# Reshaping a minibinder for Streptomyces holo-[acyl-carrier-protein] synthase

The binder covers a surface of helices and loops on Streptomyces holo-[acyl-carrier-protein] synthase, where arginines lie among aromatic side chains, leucines and glycines. All structures and binding outcomes here come from computation, with nothing measured.

Target sequence: MTSGRPVGVGLDVLDRDELKRLVTRGWFLRYCYAPEEIEQARALQGVRRLEYLAGRFAAKEAVLKALGRGLLQGVAPRNIRVERAADGSPRVELRGEAARVASRRTVRVSITHKKTVVAAAALLVQPE

Starting binder, 89 residues in three helices: SIKELKEAILELLKEIKEIIEELIEEEEEEEDEDNDDALEELEKLKEILKEFEEDLEEIGDDEDNEQELIDYFRFLVNVKQDVQNLKNQ

A model of the two together, with the target as the first chain:
């Protein structure tokens, strides 16, 4: 499955209700999410929209931790795009500063929800 | 107090705006025409912060707004770190 070795891991857990106000603000969305993620969120409403945005936020935080960066270390979360592959699995595209920091390494993520809690794990993989 | 928290947020926003203007001036002074992407990103950030400031101005001094203002403050701390890292590249 993997074509390289794991070299970093990140985990994030958050209560989606912490984001409830922030995800109504255009400035928050444009800072934290890729344009494609914002567009996809427009097709969702209510709890489904909040779960979508919170899951991606947790995934972005997990990816930043796997890269050895916190949210406060200069990689804007919109540069970490989380998308769904045809088989339903999440995939990560790194852009801008996130891509530069990752260099040749790739990132895999997993996202799970239970009630109001979302958890994400990210695995940083060094190619061989 | 709420008033003091709003003043702290506005001061931090002023600091961030100053860093952004320095970055824009540096990009505009370079002879390299490949700087259009960097200037576009800085202009997007200015638009984001303008909307942030407009929303901040509408938040009243009610104690019930304290958590929302704390969220705004934490957001700006993240933005300041991002722009400082851009400046240091």
């Amino acid at each position: 499955m993997t074509s390289g070795r794991p070299v970093g891991v990140g985990l994030d857990v958050l209560d989606r209700d912490e984001l409830k106000r922030l995800v109504t603000r255009g400035w928050f969305l444009r800072y934290c999410y890729a344009p494609e993620e914002i567009e996809q969120a427009r097709a969702l409403q209510g709890v489904r929209r909040l779960e979508y945005l919170a899951g991606r936020f947790a995934a972005k935080e997990a990816v930043l931790k796997a890269l050895g960066r916190g949210l406060l270390q200069g990689v804007a979360p919109r540069n970490i795009r989380v998308e769904r592959a045809a088989d339903g699995s999440p995939r990560v595209e790194l852009r801008g500063e996130a891509a530069r920091v990752a260099s040749r390494r790739t990132v895999r993520v997993s996202i799970t929800h239970k009630k109001t809690v979302v958890a994400a794990a990210a695995l940083l993989v060094q190619p061989e | 107090s709420i008033k003091e928290l709003k003043e702290a947020i506005l001061e931090l926003l002023k600091e961030i705006k100053e860093i952004i203007e320095e970055l824009i001036e540096e990009e505009e002074e370079e002879e390299d025409e490949d700087n259009d992407d960097a200037l576009e990103e800085l202009e997007k950030l200015k638009e984001i912060l303008k909307e942030f400031e407009e929303d901040l101005e509408e938040i009243g001094d009610d104690e019930d707004n304290e958590q929302e203002l704390i969220d705004y403050f934490r957001f700006l701390v993240n933005v300041k770190q991002d722009v400082q890292n851009l400046k240091n590249q």

Each step mutates the current lead, the best design so far, and is compared with it. Mutations are always in the binder.

## Step 1: Lys44Ile

Problem: What does Lys44Ile, in helix 2, do to the starting design?

Solution: It comes out far ahead in the prediction and becomes the current lead. The lysine has no steady contact, whereas isoleucine packs against the target's Arg78. Binder Glu47 also gains a salt bridge to target Arg30. A hydrocarbon side chain probably suits this arginine better than another positive charge does.

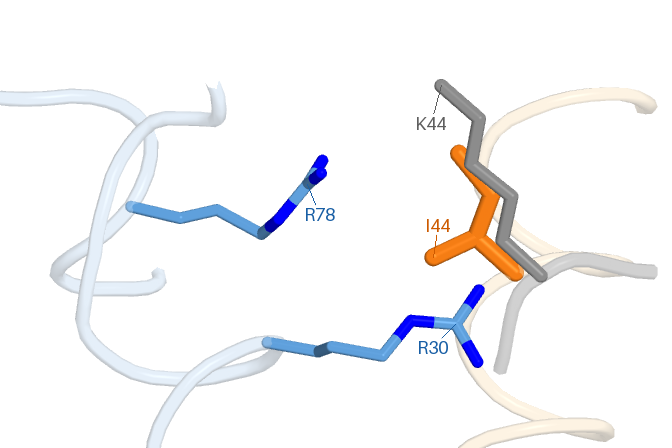
Lys44Ile with target Arg30 and Arg78, showing the old side chain in gray, the new one in orange and target residues in blue. Throughout, dashed lines are the polar contacts of just the one model drawn; some don't hold up in repeat predictions, and the text doesn't count them.

## Step 2: Asn85Leu

Problem: How does Asn85Leu fare in helix 3?

Solution: It is predicted to be harmless but no help, and is not kept. Asparagine hydrogen-bonds to the backbone of target Leu72 and touches Leu72 and Gln73; leucine retains only the Gln73 contact. That hydrogen bond seems dispensable.

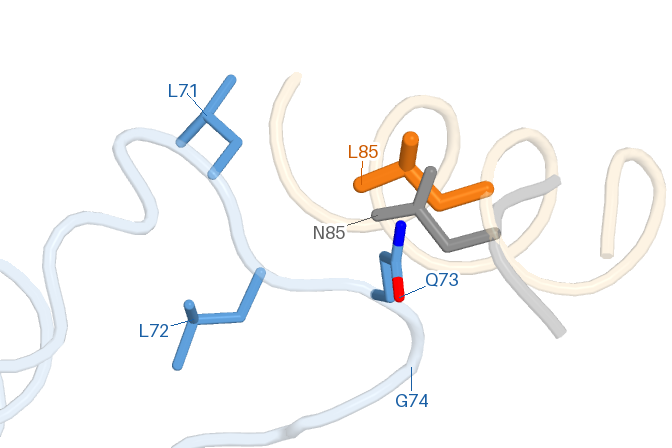
Asn85Leu with target Leu72, Gln73 and Gly74.

## Step 3: Phe52Tyr

Problem: What follows when Phe52Tyr adds a hydroxyl in helix 2?

Solution: The variant falls behind in the prediction and is dropped. Either ring rests against the target's Trp27, so the contacts do not explain the loss. The site may accommodate a polar group poorly.

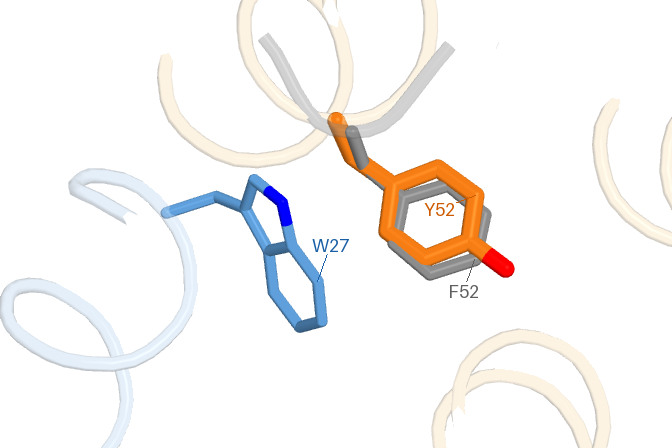
Phe52Tyr with target Trp27.

## Step 4: Asp55Glu, Phe75Lys

Problem: What comes of Asp55Glu in helix 2 with Phe75Lys in helix 3?

Solution: The pair is predicted to be very harmful and is discarded. In the current lead, Asp55 forms a salt bridge with target Arg25 and a hydrogen bond with Trp27, while Phe75 lies against target Trp27 and Tyr31. The variant cannot be placed reliably. Lysine seems ill suited to those rings, but either mutation could be responsible.

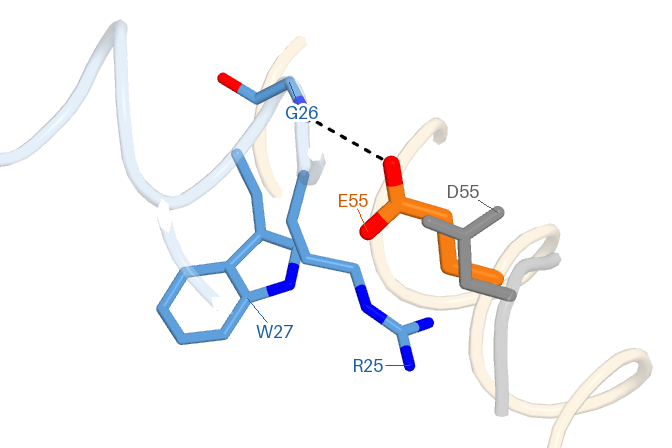
Asp55Glu with target Arg25, Gly26 and Trp27.

## Step 5: Ile48Tyr, Glu51Gln, Phe52Ala

Problem: How does helix 2 respond to Ile48Tyr, Glu51Gln and Phe52Ala?

Solution: The prediction puts this variant far behind, so the current lead stays. The original residues all touch the target's Trp27; Ile48 also meets target Arg30 and Tyr31, and Glu51 pairs with Arg30. Changing size and charge together probably disrupts this fit, and no trustworthy binding arrangement emerges.

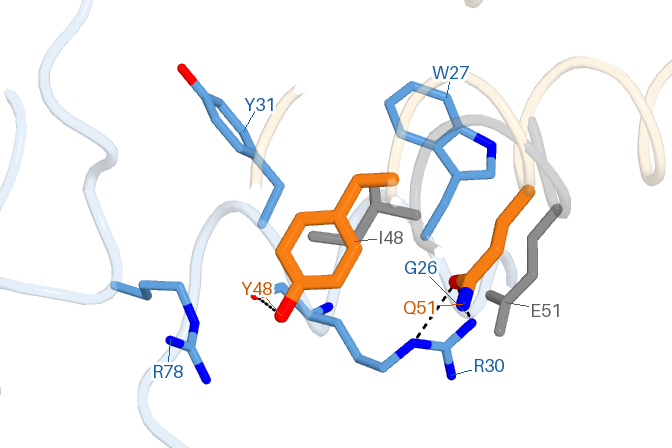
Ile48Tyr and Glu51Gln with target Trp27, Arg30 and Tyr31.

## Step 6: Leu45Lys, Phe75Lys

Problem: What happens with Leu45Lys in helix 2 and Phe75Lys in helix 3?

Solution: They are predicted to do great harm and are set aside. Leu45 and Phe75 both cover the target's Tyr31, with Phe75 also reaching Trp27. With lysines there, the binder's position is uncertain. Burying charges against aromatic rings is probably costly, though neither mutation is tested alone.

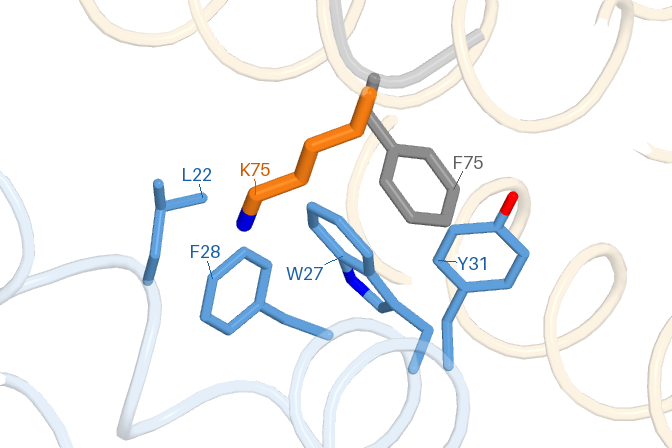
Phe75Lys, with the variant laid onto the earlier design's pose, beside target Trp27, Phe28 and Tyr31.

## Step 7: Tyr72Phe, Gln81Ala

Problem: Where do Tyr72Phe and Gln81Ala, both in helix 3, leave the design?

Solution: It comes out ahead in the prediction and is the new current lead. Phe72 keeps the tyrosine's contact with target Trp27 and adds Arg25. Ala81 only grazes target Leu72, against which the glutamine packs. Binder Glu51 now touches target Gly26, and binder Asp82 hydrogen-bonds to the backbone of target Gly74. The helix may settle more snugly, but the credit cannot be divided.

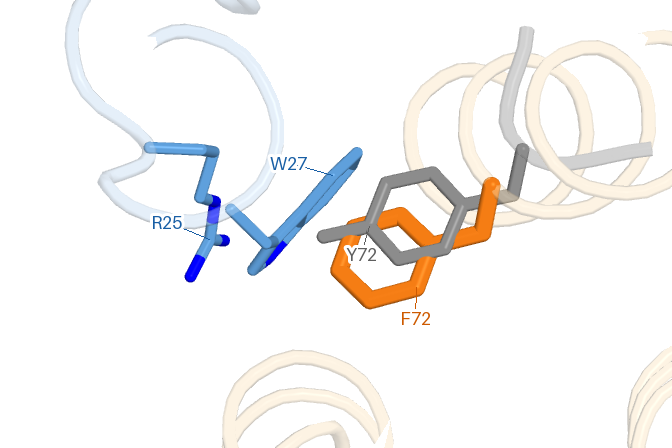
Tyr72Phe with target Arg25 and Trp27.

## Step 8: Leu45Glu, Ile59Met, Leu86His

Problem: What is the effect of Leu45Glu in helix 2, Ile59Met in a loop and Leu86His in helix 3?

Solution: This combination lands far behind in the prediction and is not kept. Glu45 still touches target Tyr31, now hydrogen-bonding to it and to the Gly74 backbone. His86 bonds to target Gln73, where leucine touches Glu97, and position 59 still just brushes target Arg25. The binder shifts, and its Glu47 and Ile48 lose target Arg30. The new hydrogen bonds apparently fail to make up for that displacement.

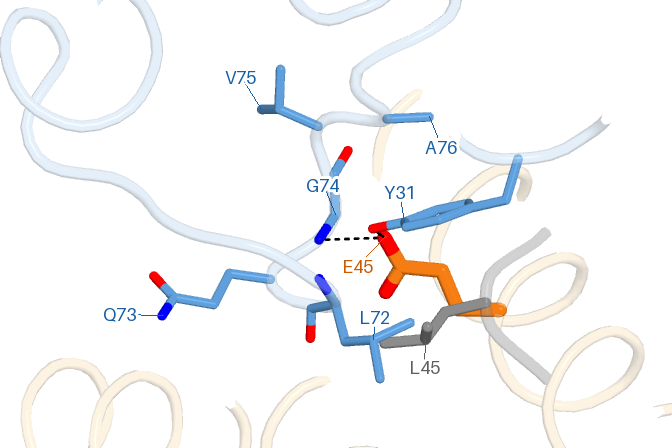
Leu45Glu, with the old binder laid onto the new pose, beside target Tyr31, Leu72 and Gly74.

## Step 9: Gln67Glu, Asp71Glu, Asn85Phe

Problem: What do Gln67Glu, Asp71Glu and Asn85Phe do to helix 3?

Solution: Together they are predicted to be helpful, and the variant becomes the current lead. Glu67 forms a salt bridge with target Arg21, which the glutamine scarcely reaches. The longer Glu71 preserves the aspartate's bridge to Arg21 and adds packing against target Arg21 and Leu22. Phe85 gives up a hydrogen bond to the target's Gln73 backbone but spreads across Arg69, Gln73 and Gly74. Binder Asp82 picks up a bond to that backbone, while binder Gln89 loses target Glu97. Charge pairing and broader packing may both contribute.

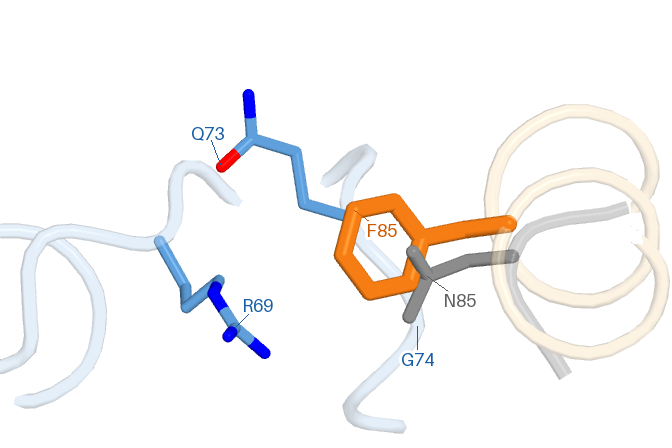
Asn85Phe with target Arg69, Gln73 and Gly74.

## Step 10: Glu41Gln, Val79Phe, Asp82Gln

Problem: How does Glu41Gln in helix 2 combine with Val79Phe and Asp82Gln in helix 3?

Solution: The set comes out behind in the prediction and is dropped. Position 41 loses its salt bridge to target Arg78, while position 79 stays against target Tyr31. Gln82 bonds to the target's Gly74 and Val75 backbone but lacks the aspartate's bonds to Tyr31 and Gln73. Any of these changes might account for the decline.

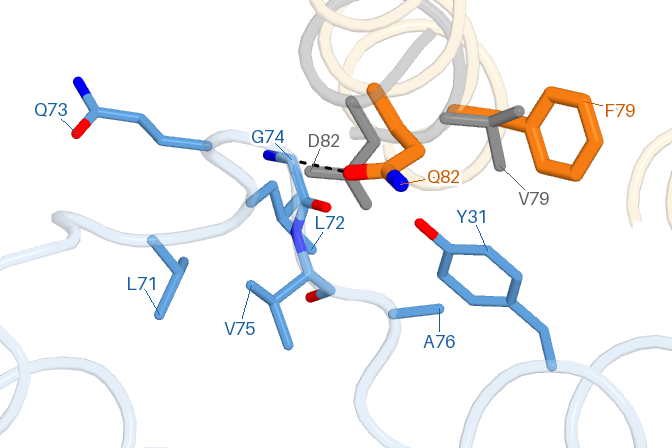
Asp82Gln and Val79Phe with target Tyr31, Gln73, Gly74 and Val75.

## Step 11: Glu41Thr, Phe52Tyr

Problem: What results from pairing Glu41Thr with Phe52Tyr in helix 2?

Solution: Predicted binding suffers greatly, so the current lead stands. Threonine gives up the salt bridge to target Arg78, while Tyr52 remains on target Trp27. The tyrosine alone is unfavorable in step 3, and the missing charge may add to the damage.

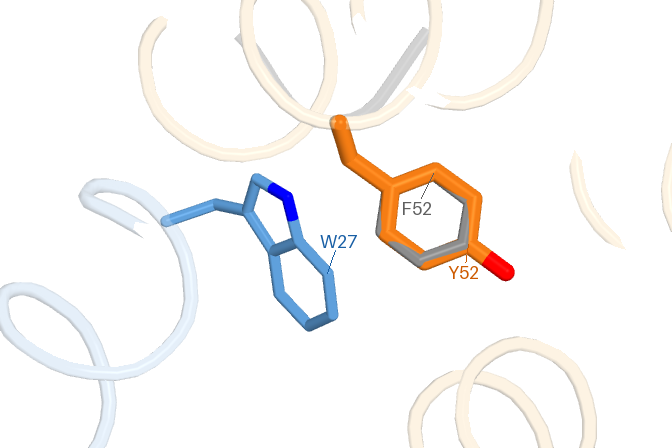
Phe52Tyr with target Trp27.

## Step 12: Ile16Ala, Glu43Tyr

Problem: Do Ile16Ala in helix 1 and Glu43Tyr in helix 2 matter?

Solution: The prediction is essentially unchanged, and neither is kept. Neither position holds a steady target contact before or after, which probably explains the tolerance.

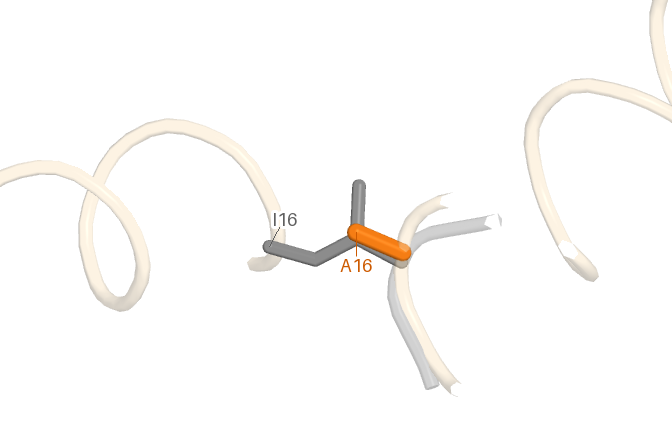
Ile16Ala, with no target residue close enough to draw.

## Step 13: Glu47Asp

Problem: What does shortening an acid in helix 2 with Glu47Asp do?

Solution: It is predicted to be harmless, with no gain, so Glu47 stays. The glutamate's salt bridge to target Arg30 dwindles to a glancing contact. Binder Glu51 also pairs with that arginine in the current lead, perhaps making this bridge expendable.

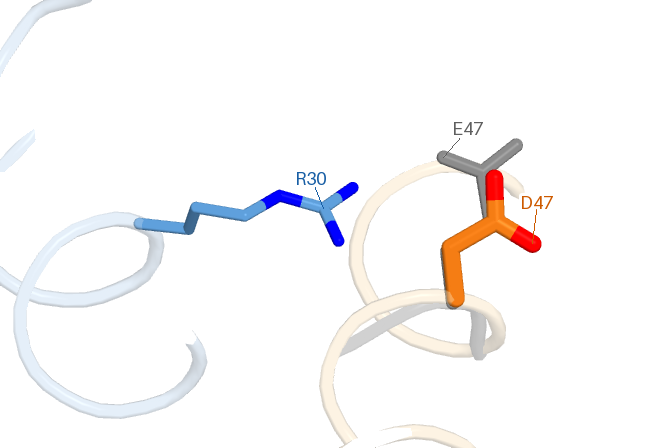
Glu47Asp with target Arg30.

## Step 14: Glu51Ile, Glu71Gln

Problem: How do Glu51Ile in helix 2 and Glu71Gln in helix 3 fare?

Solution: They come out far behind in the prediction and are discarded. Ile51 touches target Gly26 and Trp27 but cannot pair with Arg30. Gln71 trades the salt bridge to target Arg21 for a hydrogen bond to the Glu18 backbone. Binder Asp55 and Glu67 also lose their bridges, although binder Glu68 gains one to Arg21. Removing these acids seems to unsettle the wider charge network.

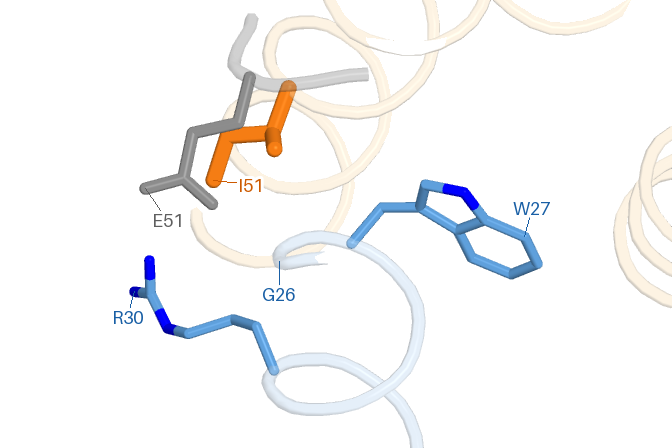
Glu51Ile with target Gly26, Trp27 and Arg30.

## Step 15: Phe52Ile, Glu71Ser

Problem: What about Phe52Ile in helix 2 with Glu71Ser in helix 3?

Solution: A large predicted loss leaves the current lead in place. Ile52 still meets target Trp27, and Ser71 keeps target Leu22 but lets go of Arg21. Binder Glu47 and Ile48 also lose target Arg30. The missing ring, the missing charge or both may loosen the fit.

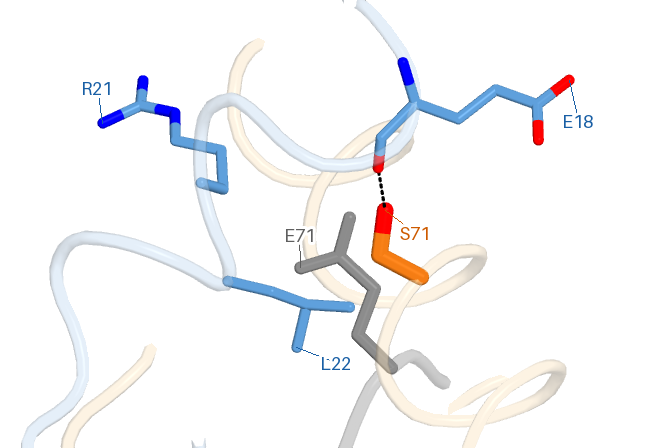
Glu71Ser with target Glu18, Arg21 and Leu22.

## Step 16: Glu67Trp

Problem: What does Glu67Trp do in helix 3?

Solution: It is predicted to be harmful and is not kept. Glutamate pairs with the target's Arg21, whereas tryptophan finds no steady partner, and binder Glu71 loses its own bridge to Arg21. This lone mutation suggests that charge serves better than bulk here.

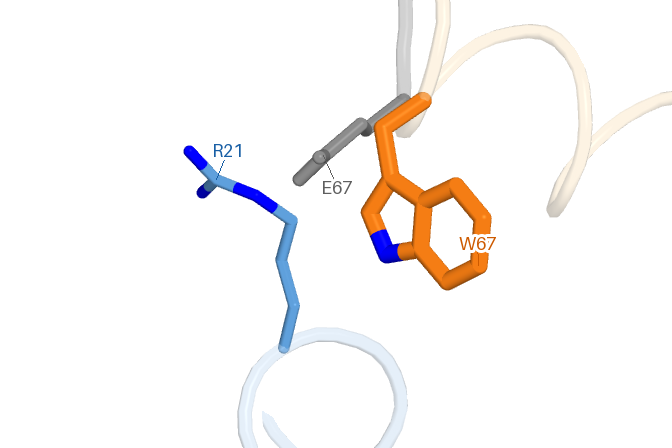
Glu67Trp with target Arg21.

## Step 17: Glu41Ala, Glu71Lys, Gln89Glu

Problem: What follows from Glu41Ala in helix 2, Glu71Lys in helix 3 and Gln89Glu at the chain's end?

Solution: The variant trails far behind in the prediction and is dropped. Ala41 and binder Ile44 both lose target Arg78, and Glu89 lacks the glutamine's hydrogen bond to target Arg100. Lys71 bonds to the target's Glu18 backbone instead of pairing with Arg21, which also swaps binder Glu67 for Glu68. Charge repulsion near Arg21 is one plausible contributor.

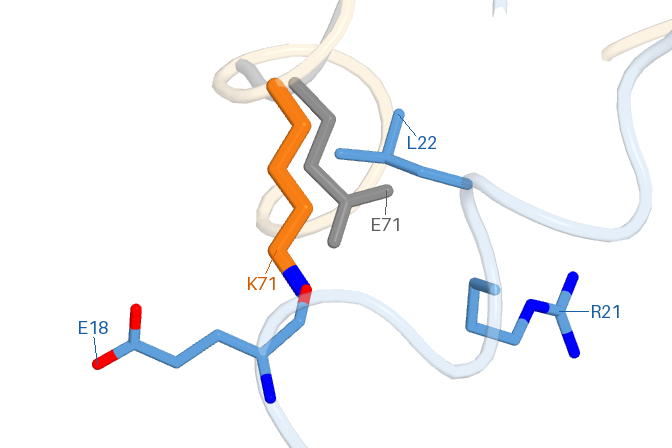
Glu71Lys with target Glu18, Arg21 and Leu22.

## Step 18: Leu10Glu, Glu41Gln, Val83Ala

Problem: How do Leu10Glu, Glu41Gln and Val83Ala, one in each helix, affect the design?

Solution: The prediction places them behind, and the current lead remains. The salt bridge from position 41 to target Arg78 becomes a hydrogen bond, usually a weaker attraction. Positions 10 and 83 make no steady target contact either way, but could affect the binder's own fold.

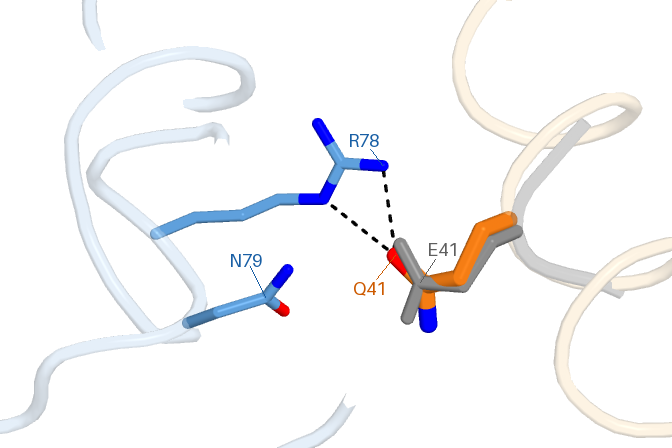
Glu41Gln with target Arg78 and Asn79.

## Step 19: Phe52Tyr, Asp82Pro

Problem: What happens with Phe52Tyr in helix 2 and Asp82Pro in helix 3?

Solution: The pair is predicted to be very harmful and is discarded. Phe52 rests on target Trp27, and Asp82 hydrogen-bonds to target Tyr31 and the Gln73 and Gly74 backbone; the variant has no reliable placement. Proline cannot make those side-chain bonds and tends to break helices, probably compounding the tyrosine's cost.

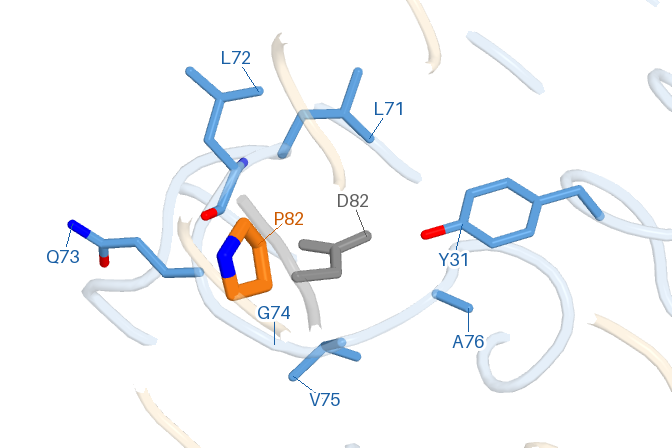
Asp82Pro, with the variant laid onto the earlier design's pose, beside target Tyr31, Gln73 and Gly74.

## The resulting design

The best design comes from step 9 and carries Lys44Ile, Gln67Glu, Asp71Glu, Tyr72Phe, Gln81Ala and Asn85Phe. It is far ahead of the start in the prediction, with a confidently modelled interface.

Its sequence: SIKELKEAILELLKEIKEIIEELIEEEEEEEDEDNDDALEELEILKEILKEFEEDLEEIGDDEDNEEELIEFFRFLVNVKADVQFLKNQ

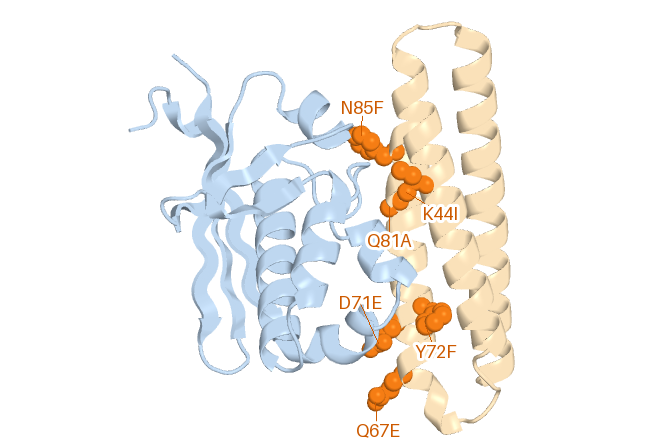
The whole complex, with the target in pale blue, the binder in pale orange and side chains that differ from the start as orange spheres.

## What this target wants from a binder

The predictions favor nonpolar side chains over the target's Trp27 and Tyr31, supplied by binder Leu45, Ile48, Phe52, Phe72, Phe75 and Val79. Beside target Arg78, they strongly prefer isoleucine to lysine at binder position 44.

Around this core, they favor acids facing the target's arginines: Glu41 for Arg78, Glu51 for Arg30, Asp55 and Glu68 for Arg25, and Glu67 and Glu71 for Arg21. Binder Glu47 can be shortened without predicted cost. Along the target's loop from Arg69 to Gly74, the best design uses Asp82 for hydrogen bonds and Phe85 for packing.

The predictions argue most directly against tyrosine at binder position 52 and tryptophan at 67. Evidence from combined mutations also discourages charges at 45 or 75, proline at 82, and removing the acids at 41, 51 or 71.